The target is a bacterial polymerase nucleotidyl transferase domain-containing protein.

Target sequence: MIRSTIQKFVKSIGTVPIEIMKSAQRGDSFRSFNKKEVAALNEFKNALQKKAGREIRSVTLFGSKARGDYRKNSDIDMLAIVKHRKKAESVIYSIVAEILERYYVDLSVITYTENELENCYRKGSLFLREVERDGRVIWTGN

Starting minibinder sequence: DALEIAKKDLERFERRGVFDDEDSAKPAKAQIIRRAAFLSKNPEEVEEYLRREYKRLYRKLKRRRR

A model of the two together, with the target as the first chain:
């Protein structure tokens, strides 16, 4: 039940390796991510792999960066589906803080527990529909 | 500056419509407060302070939309 709803949501969202950046595999300068941002996202994925344990189900990029918009000042927006809110947020915030310090890249992560996601998704959340439509899953856990 | 972190997060979440979903609005408030507190030197004190101040910040943002 809870896993079924989350599985449907995540399966409806495409996945793109960060080094590709978009399904089109473009190498020009008008891609939505610069080199620091790509490095920051790769480091974020690596840190999640080491530190997330069973607390983080998935992380999905959304918003203008996921759509491929070329604005330089666009936020990097991510949605994390988590099991236990406080434990997962502690892991996420420590990684985000390290990345901000090292790469000067601000990663904006919105967290939903599995129950919150199920309730909002079932009720037709416009925000979650946008994520489902435009998002790109960048990391999944167990 | 914990208050500025919270203001920035509030503006980001509002732009994305997170507060328009009834079931996500309260958890999103709690997340904004916890992140700002986590990044501060005195997390417990900052969290309590932000819980008192958050309503004022949120009301100011909502007035601008109307």
């Amino acid at each position: 039940m809870i896993r079924s709803t989350i599985q449907k949501f995540v399966k409806s969202i495409g996945t793109v390796p960060i080094e590709i950046m978009k399904s089109a595999q473009r190498g020009d300068s008008f891609r939505s991510f610069n080199k620091k941002e790509v490095a920051a996202l790769n480091e974020f994925k690596n840190a999640l792999q080491k530190k997330a344990g069973r607390e983080i189900r998935s992380v999905t990029l959304f918003g203008s960066k996921a759509r491929g918009d070329y604005r330089k000042n666009s936020d990097i927006d991510m949605l994390a589906i988590v099991k236990h809110r406080k434990k997962a947020e502690s892991v996420i915030y420590s990684i985000v803080a390290e990345i901000l310090e090292r790469y000067y890249v601000d990663l904006s992560v919105i967290t939903y527990t599995e129950n919150e996601l199920e309730n909002c998704y079932r009720k037709g959340s416009l925000f979650l529909r946008e994520v489902e439509r435009d998002g790109r899953v960048i990391w999944t856990g167990n | 500056d914990a208050l500025e972190i919270a203001k920035k997060d509030l503006e980001r979440f509002e732009r994305r419509g997170v507060f328009d979903d009834e079931d996500s609005a309260k958890p999103a408030k709690a997340q904004i407060i916890r992140r700002a507190a986590f990044l501060s030197k005195n997390p417990e004190e900052v969290e309590e302070y932000l819980r008192r101040e958050y309503k004022r910040l949120y009301r100011k943002l909502k007035r601008r939309r109307r």

All structures here are computed, so every effect on binding is a prediction and not a measurement.

The first mutant changes Arg35 to Met and Phe38 to Tyr in the binder's second helix, where both original residues rest against target Tyr93. The calculation strongly disfavors the pair. No reliable binding orientation emerges, so neither replacement can be singled out, and the starting design remains the parent sequence.

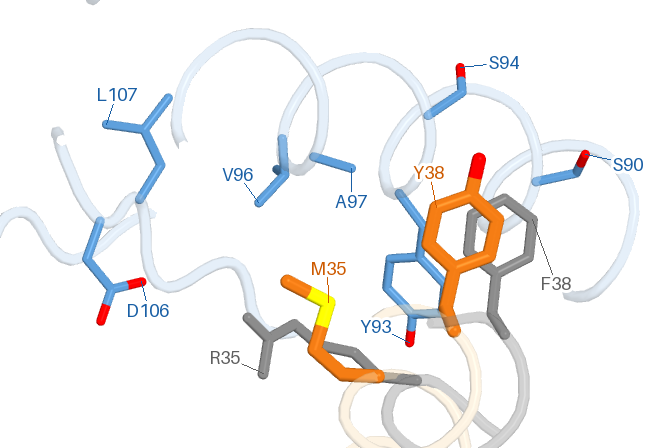
Arg35 to Met and Phe38 to Tyr near target Tyr93, with old side chains in gray, new ones in orange and target residues in blue. Dashes in these pictures mark polar contacts in a single prediction; the text goes by what most predictions agree on, which may be fewer bonds.

In the binder's first helix, Arg16 to Lys alters a residue that forms salt bridges with target Asp75 and Asp77 and lies against Phe62 and Phe127. Predicted affinity falls, and the placement of the binder becomes uncertain. Both side chains are positive, which suggests that arginine's reach or its broad, hydrogen-bonding guanidinium group matters too.

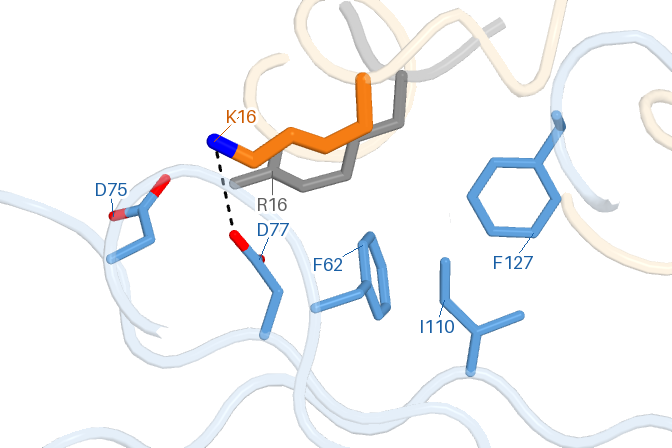
Arg16 to Lys beside target Phe62, Asp75, Asp77 and Phe127.

The next mutant combines Pro27 to Ile, Gln31 to Asn and Arg34 to Ser in the second helix. Pro27 touches target Glu116, Gln31 hydrogen-bonds to target Tyr93, Val109 and Thr111, and Arg34 pairs with target Glu89 near the like-charged Arg85. The result is a predicted gain, and this mutant becomes the parent sequence. Ile27 covers target Tyr112 as well as Glu116, Asn31 bonds to the side chain and backbone of target Thr111, and Ser34 hydrogen-bonds to target Glu89. The added nonpolar contact may help, though no replacement is tested alone.

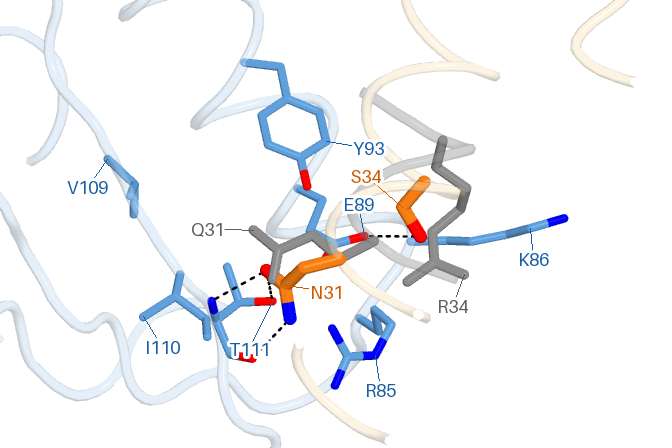
Gln31 to Asn and Arg34 to Ser near target Arg85, Glu89, Tyr93 and Thr111.

Arg15 to Phe and Asp23 to Thr replace binder residues that form salt bridges with target Asp75 and Lys123, respectively. The predicted effect is strongly negative. Phe15 finds no lasting partner, Thr23 lies against target Cys120, and the backbone of binder Asn31 loses its bond to target Tyr93. Giving up both charge pairs is the likely cost.

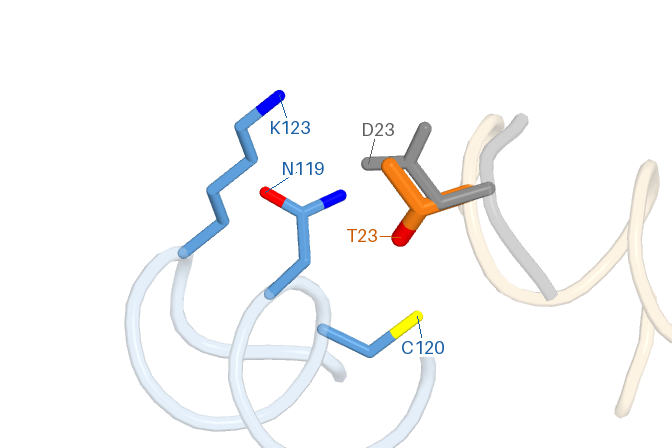
Asp23 to Thr beside target Asn119, Cys120 and Lys123.

Another mutant carries Phe13 to Tyr, Asp21 to Trp and Arg35 to Gln. In the parent sequence, Phe13 sits on target Ile110, Asp21 in the loop between the first two helices hydrogen-bonds to target Ser125, and Arg35 meets target Tyr93. The combination is disfavored by the calculation. Tyr13 and Gln35 keep the same partners, whereas Trp21 leans on target Gly124 and Ser125 without the hydrogen bond. That missing bond is a plausible cause.

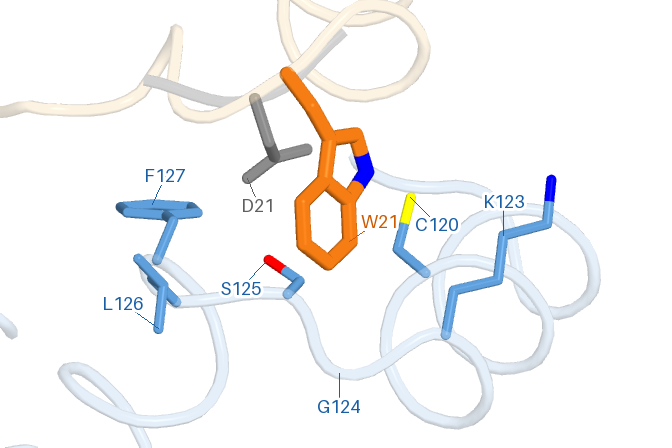
Asp21 to Trp along the target segment from Lys123 to Phe127.

Asn31 to Tyr is paired with Phe38 to Tyr. Binder Asn31 bonds to target Thr111, while binder Phe38 covers target Ser90, Tyr93 and Ser94. Predicted affinity falls sharply. Tyr31 bonds to the backbone of target Val109 instead, and Tyr38 loses touch with target Ser90. Contacts shift elsewhere too: binder Arg35 gains a salt bridge to target Asp106, and Ser34 loses its bond to target Glu89. A bulky ring at position 31 may push the helix out of place.

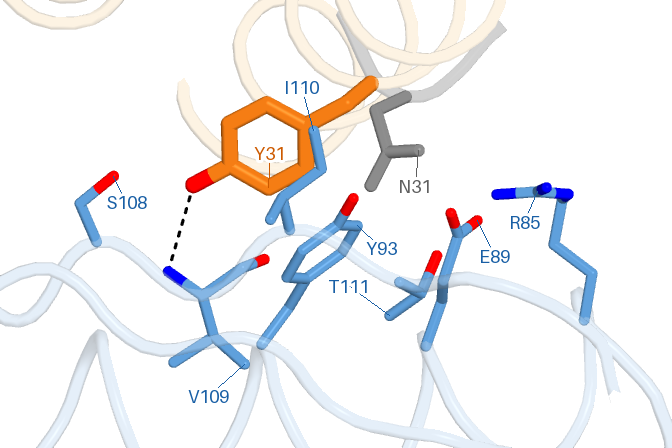
Asn31 to Tyr near target Tyr93, Val109, Ile110 and Thr111.

Phe13 to Thr and Phe38 to Leu exchange the binder rings that rest on target Ile110 and on the target helix around Tyr93. Together they are predicted to be harmful. Thr13 makes no persistent contact, and Leu38 touches target Glu89 and Tyr93 but leaves Ser90 and Ser94. The smaller side chains probably cover these surfaces less well.

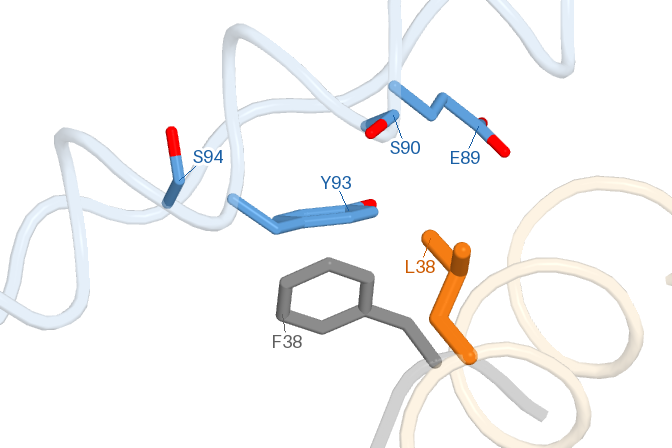
Phe38 to Leu beside target Glu89, Ser90, Tyr93 and Ser94.

Ser24 to Trp, Ile27 to Arg and Asn31 to Tyr run along one face of the binder's second helix. Ser24 hydrogen-bonds to target Tyr112 and Ser125, Ile27 contacts target Tyr112 and Glu116, and Asn31 holds target Thr111. The predicted loss is large, and the model cannot settle on a bound arrangement. Every new side chain is bigger, so crowding is a reasonable guess.

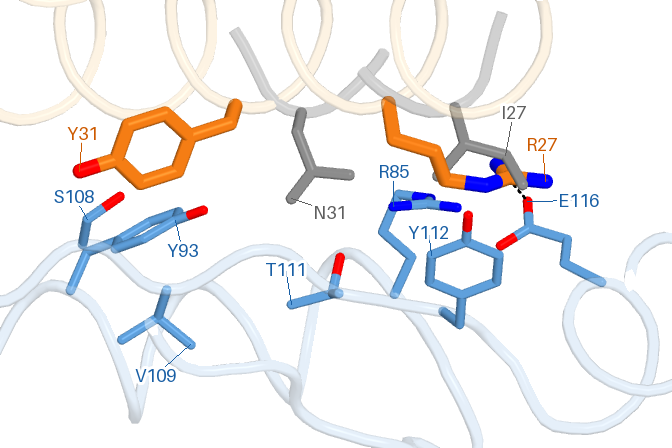
Ile27 to Arg and Asn31 to Tyr near target Thr111, Tyr112 and Glu116.

Val18 to Ala trims a binder loop residue that touches target Ile110 and Phe127. Predicted affinity rises, and Ala18 joins the parent sequence. Alanine keeps only the contact with target Phe127, so the contacts do not explain the gain. Perhaps the smaller side chain lets the loop settle more comfortably.

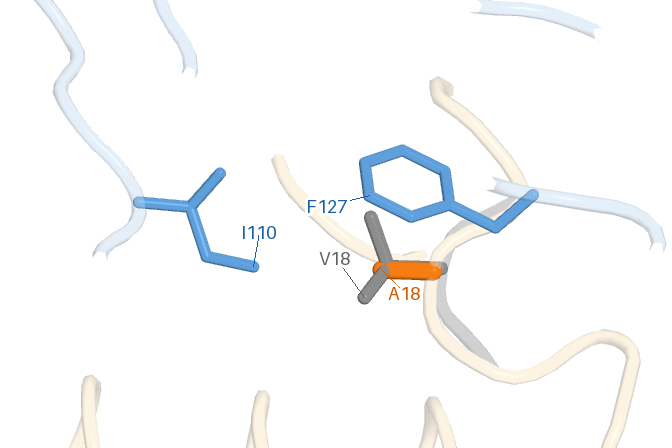
Val18 to Ala beside target Ile110 and Phe127.

Nearby, Asp20 to Phe, Asp21 to Glu and Ser24 to Asn are introduced together. Binder Asp20 touches target Leu126, Asp21 bonds to target Ser125 and the Leu126 backbone, and Ser24 bonds to target Tyr112 and Ser125. This mutant is strongly disfavored by the calculation. Glu21 and Asn24 retain the hydrogen bonds, while Phe20 has no stable partner. An exposed ring or strain from the longer side chains could be responsible, but the contacts give no clear answer.

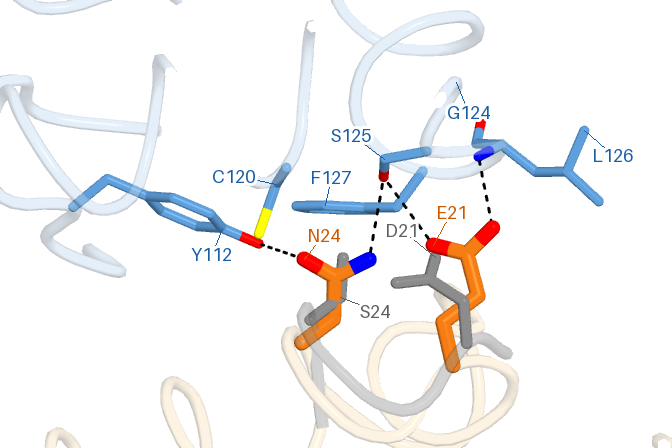
Asp21 to Glu and Ser24 to Asn near target Tyr112, Ser125, Leu126 and Phe127.

Asn31 to His and Arg35 to Ile alter the binder's contacts with target Ile110 and Thr111 and with target Tyr93, respectively. The predicted effect is strongly negative, with no dependable model of the complex. Histidine can form hydrogen bonds, but its ring may not fit where the small amide does.

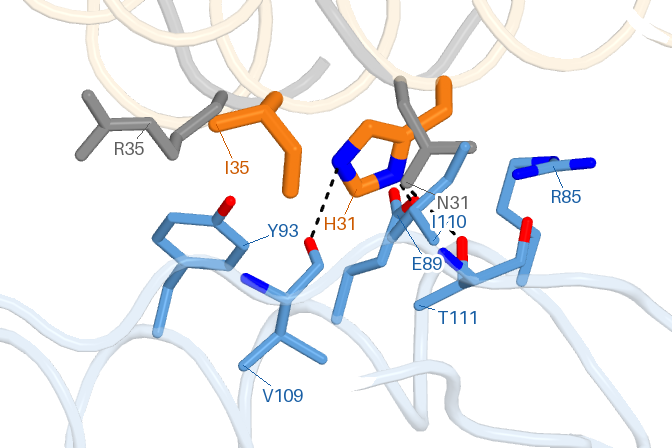
Asn31 to His and Arg35 to Ile near target Tyr93, Ile110 and Thr111.

Asn31 to Ala and Phe38 to Ser shrink the binder residues facing target Thr111 and Tyr93. Predicted affinity falls steeply, and the binder has no well-defined position. Alanine's side chain cannot hydrogen-bond and serine offers little packing surface, so both sites probably suffer.

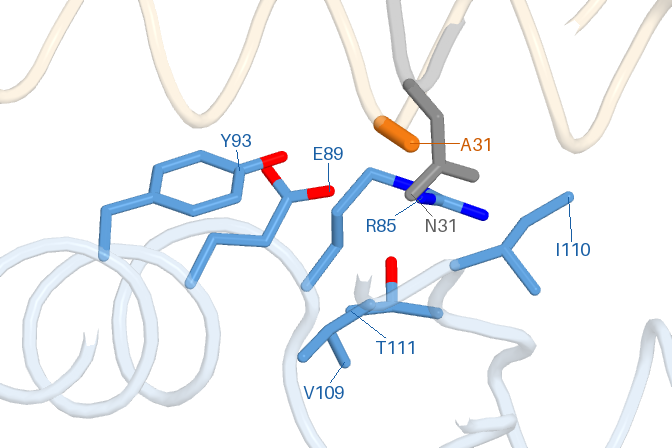
Asn31 to Ala, superimposed on the parent's pose, near target Ile110 and Thr111.

A further mutant changes Asn31 to Leu and Arg35 to Asn, again at the binder positions that meet target Thr111 and Tyr93. It is predicted to be very harmful, and its docking is unresolved. Leucine resembles asparagine in shape but lacks the amide, which suggests a need for hydrogen bonding here, although the shorter Asn35 may contribute.

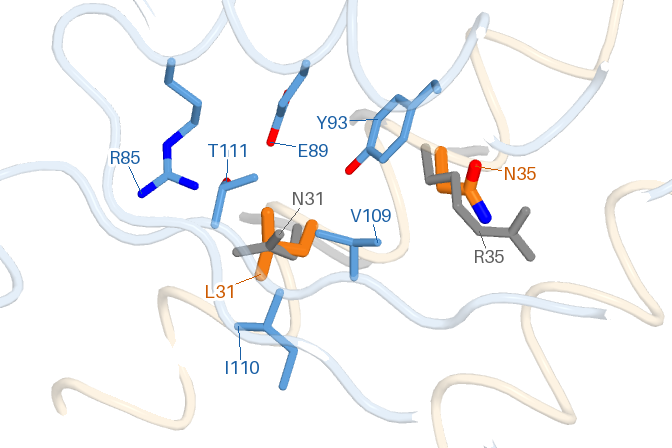
Asn31 to Leu and Arg35 to Asn near target Tyr93 and Thr111.

Arg16 to Asn, Arg35 to Val and Phe38 to Met involve both contacting helices of the binder. Arg16 pairs with target Asp75 and Asp77, and the other residues lie on target Tyr93. A large predicted loss follows, without a trustworthy bound structure. Neutral asparagine cannot form salt bridges, and the packing around target Tyr93 may weaken as well.

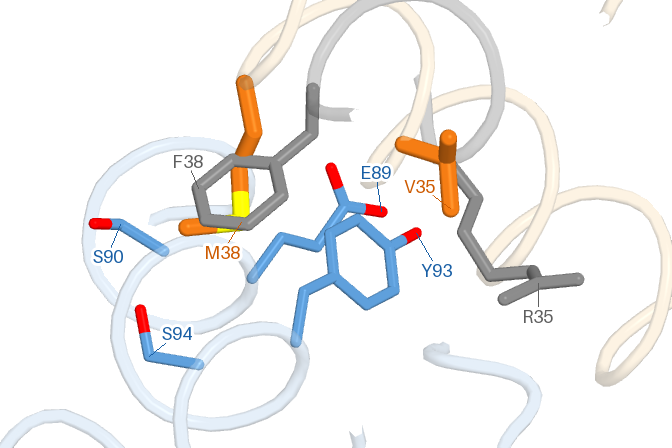
Arg35 to Val and Phe38 to Met, superimposed on the parent's pose, near target Ser90, Tyr93 and Ser94.

Ser34 to Arg restores a starting residue and comes with Tyr58 to Leu in the binder's third helix. Ser34 bonds to target Glu89 and touches Tyr93, while Tyr58 has no regular contact with the target. The calculation favors this mutant, which becomes the parent sequence. Arg34 regains the salt bridge with target Glu89 and lies against Arg85, Leu58 stays out of the interface, and binder Phe38 loses contact with target Ser94. The salt bridge may outweigh the nearby like charge, or Leu58 may improve the binder's own fold. The earlier gain with Ser34 may therefore have come from the replacements that accompanied it.

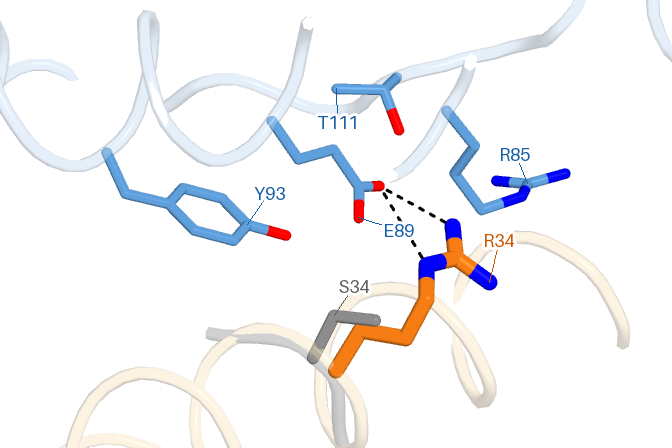
Ser34 to Arg beside target Arg85, Glu89 and Tyr93.

Arg16 to Lys is now combined with Arg35 to Leu. In this parent sequence, Arg16 pairs with target Asp77, hydrogen-bonds to Ser64 and rests on Phe62, while Arg35 contacts target Tyr93. Predicted affinity falls markedly. Lys16 keeps the salt bridge but not the bond to target Ser64, Leu35 still touches target Tyr93, and binder Phe38 slips off target Ser90. As with Lys16 alone, positive charge seems insufficient to stand in for arginine.

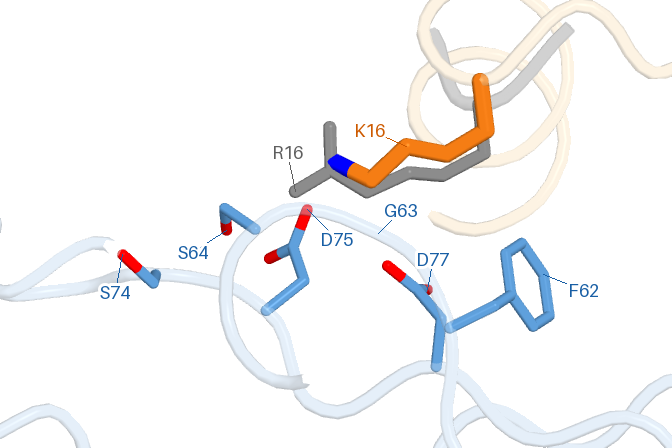
Arg16 to Lys near target Phe62, Gly63, Ser64 and Asp77.

The best design carries Val18 to Ala, Pro27 to Ile, Gln31 to Asn and Tyr58 to Leu, with Arg34 as it began. Its interface is modeled with confidence, and the calculation strongly favors it over the starting design.

Final sequence: DALEIAKKDLERFERRGAFDDEDSAKIAKANIIRRAAFLSKNPEEVEEYLRREYKRLLRKLKRRRR

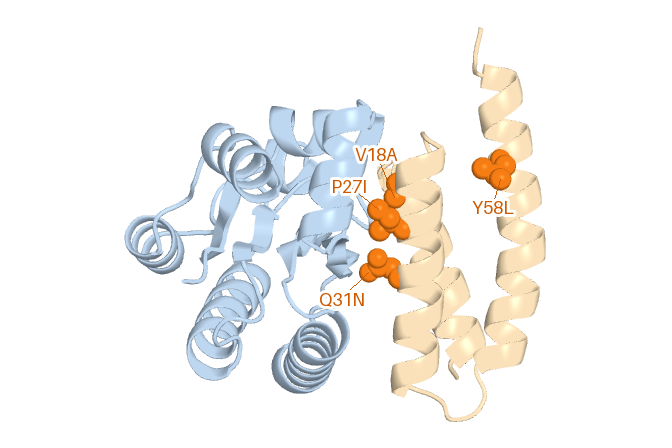
The final complex, with the target in pale blue, the binder in pale orange and side chains that differ from the start as orange spheres.

For this target, the predictions favor a first helix that presents positive side chains to target Asp75, Asp77 and Asp106. Binder Lys8, Arg12, Arg15 and Arg16 fill that role, and Arg16 is preferred even to lysine. Binder Phe13 supplies a ring for target Ile110. In and just after the loop, the favored residues are compact: Ala18 against target Phe127, Asp21 and Ser24 bonding to target Ser125, and Asp23 opposite target Lys123.

Along the second helix, the predictions favor nonpolar Ile27 on target Tyr112, the small amide of Asn31 at target Thr111, and Arg34 reaching target Glu89, with Arg35 and Phe38 covering target Tyr93. They argue against removing charge pairs, enlarging residues around the loop, shrinking the phenylalanines, or putting a ring or nonpolar side chain at position 31. Only the preferences for Arg16 and Ala18 rest on single replacements, so the others are less certain.